Biochemist: The target is a bacterial ubiquitin Mut7-C domain-containing protein.

Target sequence: MHLCLPYLKEVWMQVTVKLHASLRPYGRSDSNDGLFSLEMVEKATLREVIRELGIPPEKVRMILLNGRGVDSDSILSNGDRIALFPPEMAFNMYVAISFRRDLNH

Starting nanobody: QVQLQESGGGLVQPGGSLRLSCAASGFTFSKAPMRWYRQAPGEEREFVAFINDGGDVTNYADSVKGRFTISRDNGKNTLYLQMNSLKPEDTAVYFCVAQLSSGKNSWGQGTQVTVSS

Backbone model:
């Protein structure tokens, strides 16, 4: 509905969000394994994505942006891929990733 | 055609209550996470409340916690916002927002809420 949007006059971008474990309910129930597209205002931050999805900030322990760990004030671009991890997952994944890197040299 | 129509806005005194409704059509309402946003004159739009498609997960902006309640009736394709203990700061146009399967957000036209003596 482009005609309804002139009163809000904002430039929009698309990002892809993957929600893990206890974060899944904050996405669509028909999403593919917690993966879905989300329309955001340009230059939105990850903090704004988390709020847009209705996720309490304390439920997000780790954020990957295009495969790299970032904090919530990171600014997004069109086509970005975001993965959000709850506390029960993020510690174990981080340790496992770091351990694999140390072994592969 | 996706349509979202808000209603229930109006003029109310501080401390009063209003219940907003949003009638939805043109998409599978029961599969869409829903949100309320508001926008006061000269301000950016502000998140108010979230409810997931099943209705069992909700979240609120800190400014409205304990005063506002989001709910949905998937049988009637209707989203609600119960607003209690209204303050002048709640004066805004309130928008119903649906997250569609395409990733796009669909916005209603908004309903004006004015809290004033």
């Amino acid at each position: 509905m482009h005609l309804c949007l002139p009163y809000l006059k904002e430039v929009w971008m698309q990002v892809t969000v993957k929600l893990h474990a206890s974060l899944r309910p904050y996405g669509r129930s028909d999403s593919n394994d917690g993966l879905f597209s989300l329309e955001m205002v340009e230059k939105a931050t990850l903090r704004e994505v988390i709020r847009e999805l209705g996720i309490p900030p304390e439920k997000v322990r780790m954020i990957l942006l295009n495969g790299r760990g970032v904090d919530s004030d990171s600014i997004l671009s069109n086509g970005d891929r975001i993965a959000l991890f709850p506390p029960e997952m993020a510690f174990n994944m981080y340790v496992a990733i770091s351990f694999r890197r140390d072994l592969n040299h | 055609q996706v349509q979202l129509q808000e209603s229930g806005g109006g003029l109310v005194q501080p401390g009063g209550s209003l219940r907003l409704s949003c009638a939805a059509s043109g998409f599978t309402f029961s599969k869409a996470p829903m949100r309320w946003y508001r926008q006061a004159p000269g301000e950016e739009r502000e998140f108010v409340a979230f409810i997931n498609d099943g209705g069992d997960v909700t979240n609120y902006a800190d400014s409205v916690k304990g005063r506002f309640t989001i709910s949905r009736d998937n049988g009637k394709n209707t989203l609600y916002l119960q607003m209690n203990s209204l303050k002048p700061e709640d004066t805004a146009v309130y928008f119903c927002v649906a997250q569609l399967s395409s990733g796009k957000n669909s916005w209603g036209q908004g309903t004006q809420v004015t809290v004033s003596s």

Structural biologist: All structures and binding changes here are computed predictions, not laboratory measurements.

Biochemist: Numbering sequentially along each chain, what does the binder variant D53K/N59D do?

Structural biologist: In CDR2, D53 hydrogen-bonds to target S29, while N59 bonds to the backbone of target G54 and rests against P56. The variant is strongly disfavored by the calculation. No reliable binding arrangement emerges, possibly because the new charges disturb those bonds, though neither edit can be singled out.

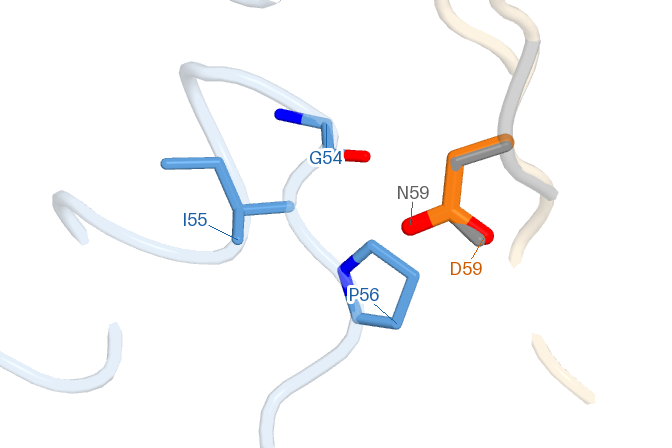
N59D is overlaid on the earlier pose near target G54, I55 and P56, with the old side chain gray, the new orange and the target blue. Throughout, dashed lines are the polar contacts of just the one model drawn; a bond that most other predictions lack is treated as absent in the text.

Biochemist: What about L100V/N105Y in CDR3?

Structural biologist: L100 grazes target R28, and N105 hydrogen-bonds to target E39 and E52. Predicted binding is much weaker. The nanobody cannot be placed confidently, perhaps because tyrosine is too bulky for asparagine's polar niche, although valine may contribute.

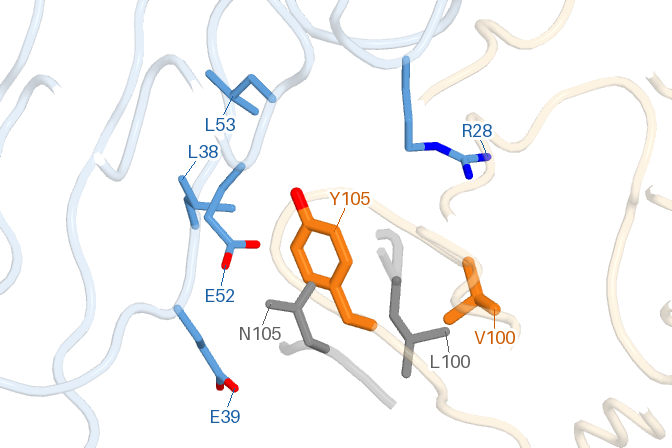
L100V/N105Y is shown with target R28, L38, E39, E52 and L53.

Biochemist: And N59R/S102N/G103R?

Structural biologist: N59 meets target G54 and P56. In CDR3, S102 brushes target Q14 and S37, and G103 bonds backbone to backbone with target E39. This is a large predicted loss, with no dependable pose. Long arginines may crowd places where the chains approach closely.

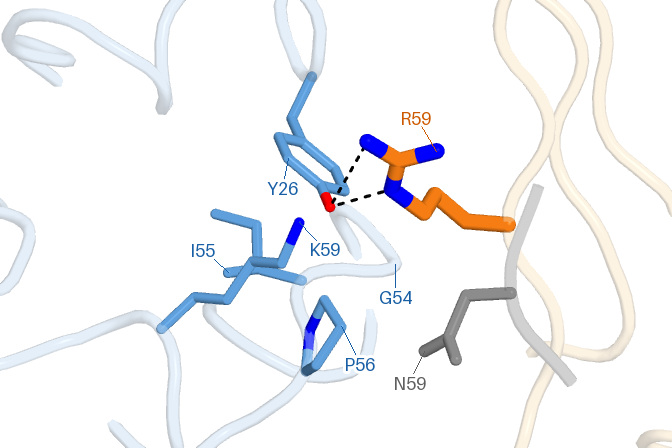
N59R appears among target Y26, G54, I55, P56 and K59.

Biochemist: How does R35V/F50W fare?

Structural biologist: R35 in CDR1 lies against target E52 and bonds to its backbone, while F50 in CDR2 covers target Y26, L53 and G54. The calculation heavily disfavors the pair and leaves the pose uncertain. Valine's side chain cannot hydrogen-bond, and tryptophan may overfill the patch, so either could be responsible.

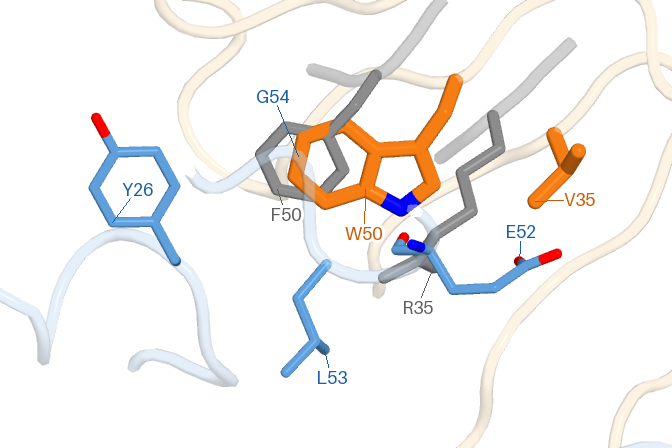
R35V/F50W is drawn with target Y26, E52, L53 and G54.

Biochemist: What happens with A32W in CDR1?

Structural biologist: A32 only skims target R28. Predicted binding is weaker. Tryptophan leans on target R28 and D30, but the nanobody shifts, and binder K31 and D53 lose hydrogen bonds to target R28 and the S29 backbone, respectively. Making room for the ring apparently costs more than it returns.

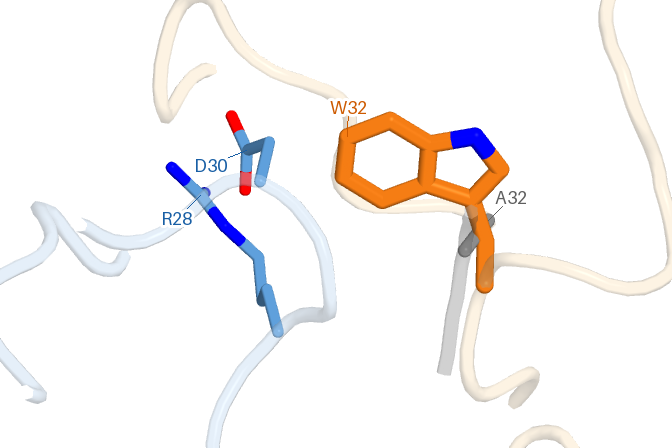
A32W is shown beside target R28 and D30.

Biochemist: And K31E/N52W/N105Q?

Structural biologist: The backbone of K31 in CDR1 bonds to target R28, N52 in CDR2 to the backbone of target P25, and N105 to target E39 and E52. The predicted loss is large, and no convincing complex forms. Bulk at binder position 52, extra length at 105 or an acid near target D30 could each matter.

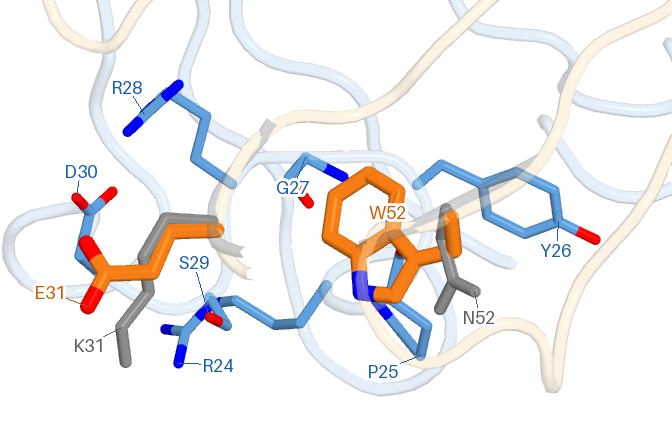
K31E/N52W is overlaid on the earlier pose along target R24 through D30.

Biochemist: What does K31S do alone?

Structural biologist: K31 bonds to target R28 through its own backbone. Predicted binding is essentially unchanged, so the parent stays. Serine makes the same bond, suggesting that the lysine side chain adds little in this setting.

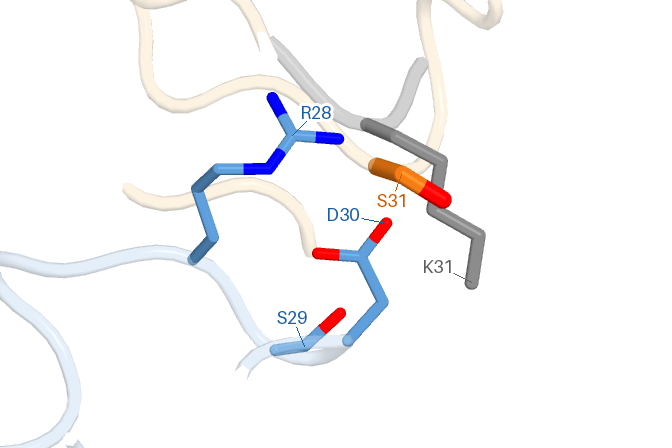
K31S appears with target R28, S29 and D30.

Biochemist: What about R35Q?

Structural biologist: R35 presses against target E52 and bonds to its backbone. The edit brings a predicted gain, and this variant becomes the parent. Glutamine keeps the bond without the packing. Among other adjustments, binder P33 settles against target G27, and framework Y37 trades its bond to target E52 for the R51 backbone. A shorter, neutral donor may let the surfaces seat better.

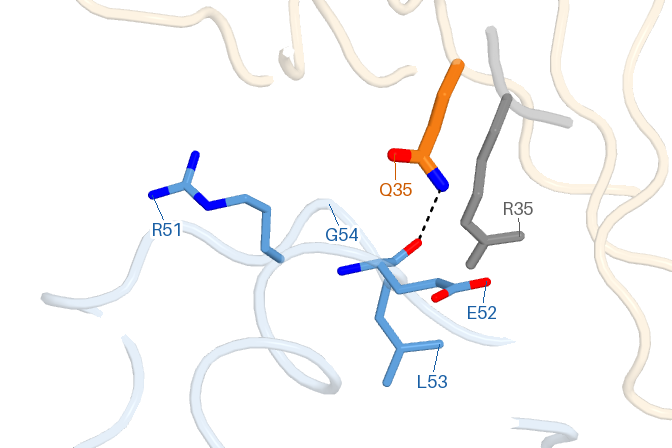
R35Q is drawn beside target R51, E52, L53 and G54.

Biochemist: How does K31S/D53T/L100M compare?

Structural biologist: In this parent, K31 rests on target D30, D53 hydrogen-bonds to target S29, and L100 grazes target R28. The variant is favored by the calculation, and all three edits carry forward. S31 bonds backbone to backbone with target S29, T53 packs there without aspartate's bonds, and M100 remains peripheral. Binder Y37 and Q99 lose bonds to the target backbone. The new main-chain pairing may outweigh these losses, but the credit cannot be divided.

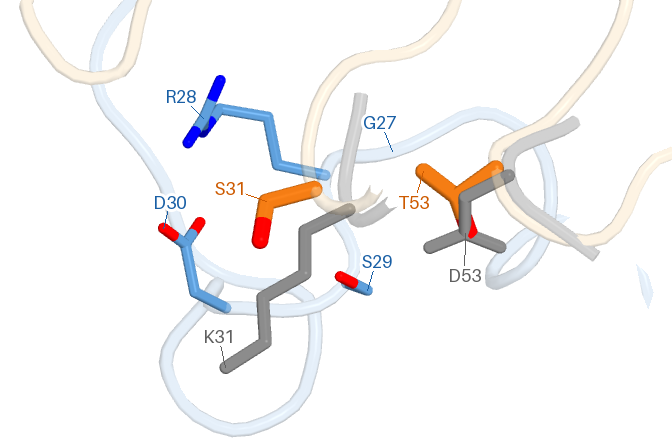
K31S/D53T is shown along target G27, R28, S29 and D30.

Biochemist: And F50T?

Structural biologist: F50 lies across target Y26, L53 and G54. Predicted binding is far weaker, with no trustworthy pose. Small, polar threonine probably cannot cover this hydrophobic patch, which points to the phenyl ring as an anchor.

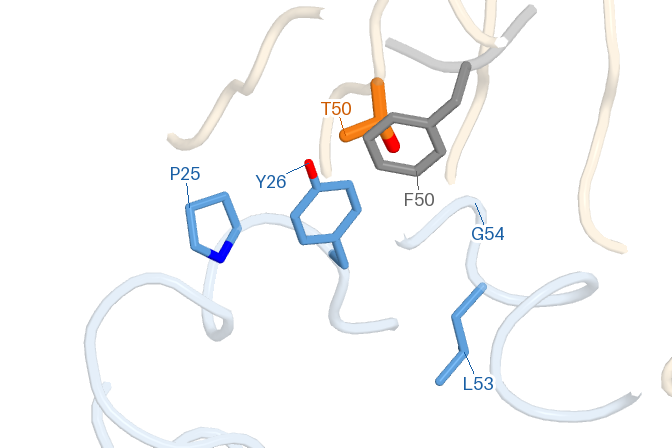
F50T appears with target P25, Y26, L53 and G54.

Biochemist: What comes of S31F/S101G/G103P?

Structural biologist: S31 and G103 make main-chain bonds with target S29 and E39, respectively, and S101 in CDR3 brushes target R28. The result is a predicted loss. F31 keeps its bond and adds packing against target D30, while G101 makes only glancing contacts. P103 loses the bond to target E39, a plausible cause since proline has no amide hydrogen and restricts the loop.

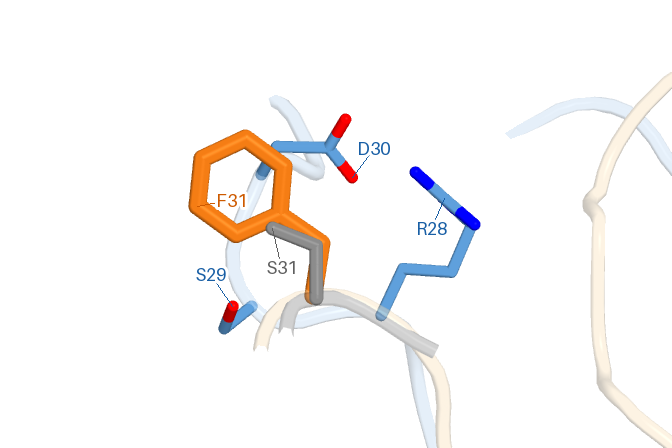
S31F is drawn with target R28, S29 and D30.

Biochemist: What about Q99Y/N105Y in CDR3?

Structural biologist: Q99 lies against target R28 and bonds to it through its own backbone, while N105 bonds to target E52. The calculation strongly disfavors this variant. The nanobody docks differently, with Y99 at target R51, G54 and I55, and Y105 making no lasting contact. The rings probably do not fit the parent's arrangement.

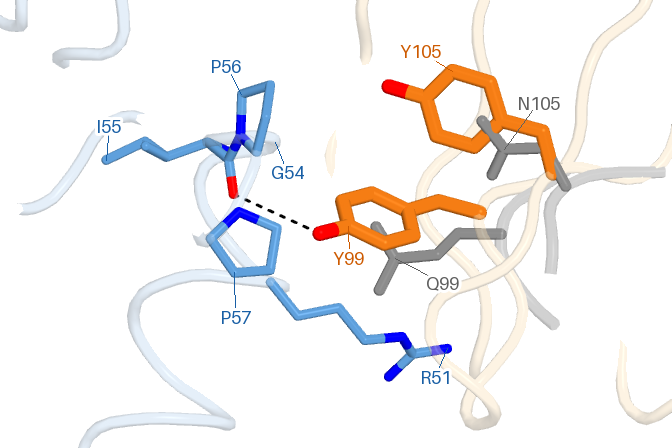
Q99Y/N105Y is shown near target R51 and G54 through P57, with the old binder overlaid on the new pose.

Biochemist: And N52S/N105S?

Structural biologist: N52 hardly reaches target P25, and N105 bonds to target E52. Predicted binding is stronger, making this the parent. Binder S52 nestles against target P25, S105 keeps its bond, and binder S101 now rests on target R28. Smaller polar residues may allow a closer fit, though neither edit is assessed alone.

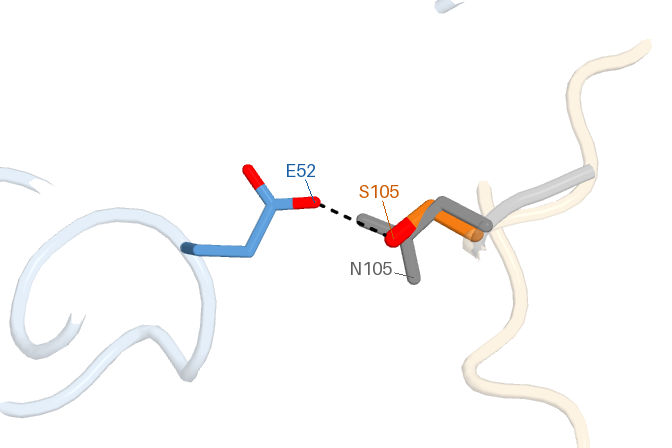
N105S appears beside target E52.

Biochemist: What does S31K/M100L do?

Structural biologist: S31 pairs with the backbone of target S29 and touches D30, while M100 skims target R28. Restoring the starting residues gives a large predicted loss. K31 forms a salt bridge with target D30 but loses the backbone pairing, and L100 stays marginal. Binder P33, T53 and Q99 also lose contacts along target G27 to S29. Lysine may displace that loop, but K31S alone is neutral in the starting design, so context or position 100 probably matters too.

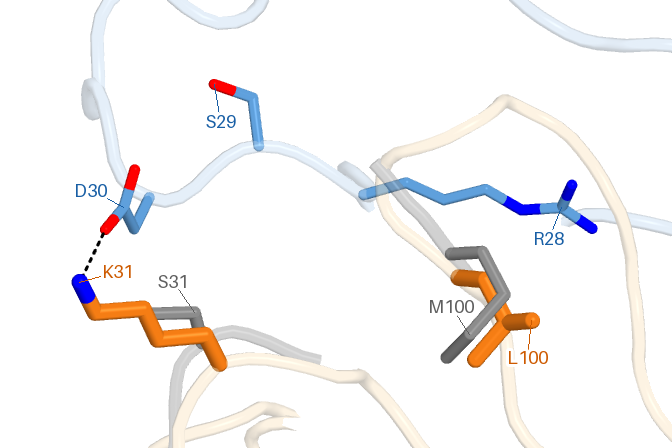
S31K/M100L is drawn with target R28, S29 and D30.

Biochemist: How about S52A/S101L/K104R?

Structural biologist: S52 sits against target P25, S101 against target R28, and K104 in CDR3 against target E39. The variant is disfavored by the calculation. All that packing persists, and R104 adds a salt bridge to target E39, so the contacts do not explain the result.

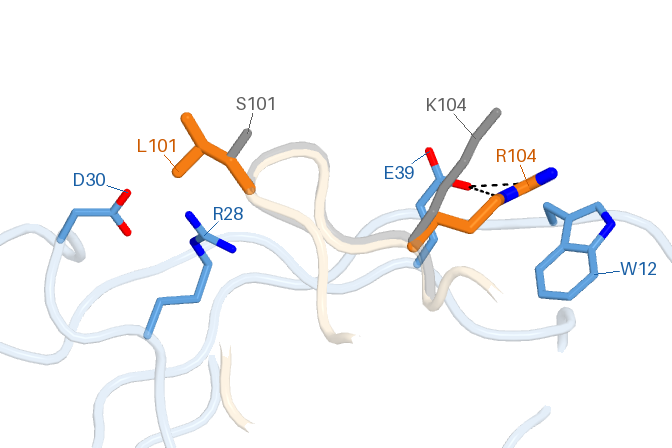
S101L/K104R is shown with target W12, R28, D30 and E39.

Biochemist: And G103K/K104Y?

Structural biologist: G103 bonds to the main chain of target E39, and K104 lies alongside that glutamate. Predicted binding is much weaker. Y104 contacts target W12 and E39, but K103 loses the backbone bond. Proline loses it too, suggesting that this close approach depends on glycine's size or flexibility.

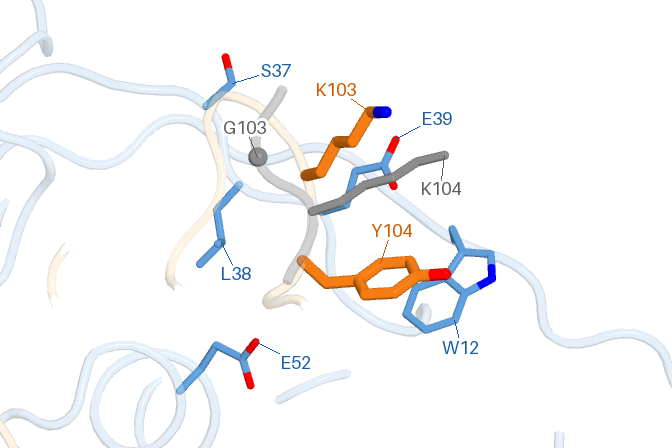
G103K/K104Y appears among target W12, S37, L38, E39 and E52.

Biochemist: What happens with Q35H/V57M?

Structural biologist: Q35 bonds to the backbone of target E52, and V57 in CDR2 rests on target P25 and Y26. The predicted loss is large. Both replacements keep those contacts, and binder Y37 regains its bond to target E52, but binder S52 and Q99 lose packing against target P25 and R28. Altered shapes may unsettle the fit, though the contacts hardly explain so large a drop.

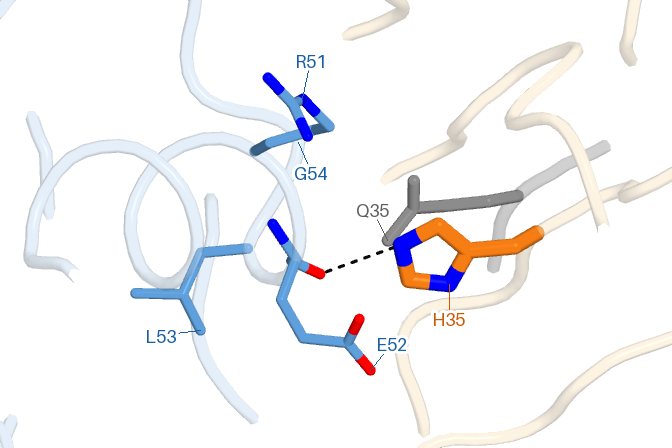
Q35H is drawn beside target R51, E52, L53 and G54.

Biochemist: Which design comes out best overall?

Structural biologist: The one carrying K31S/R35Q/N52S/D53T/L100M/N105S. Its predicted binding is far stronger than the starting nanobody's, and its interface is modelled with confidence.

Final sequence: QVQLQESGGGLVQPGGSLRLSCAASGFTFSSAPMQWYRQAPGEEREFVAFISTGGDVTNYADSVKGRFTISRDNGKNTLYLQMNSLKPEDTAVYFCVAQMSSGKSSWGQGTQVTVSS

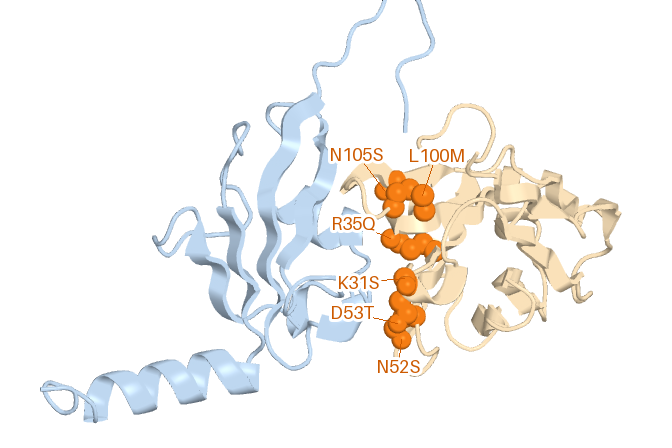
The whole final complex shows the target in pale blue and the binder in pale orange, with side chains that differ from the start as orange spheres.

Biochemist: So what does this target want from a binder?

Structural biologist: The predictions favor a hydrophobic center surrounded by hydrogen bonds, many involving backbone. Binder F50 supplies a phenyl ring over target Y26, L53 and G54, with compact V57 against target P25 and Y26. The neutral amides of binder Q35 and N59 reach the backbones of target E52 and G54. Binder S31 and G103 pair main chain to main chain with target S29 and E39, while binder P33, Q99 and S101 gather around target R28.

They also favor small polar residues at binder positions 31, 52, 53 and 105, although those gains come from combined edits, as does the case for M100. They argue against replacing F50 or G103, putting a large ring at 32 or 105, and giving up a backbone bond for extra packing or a salt bridge.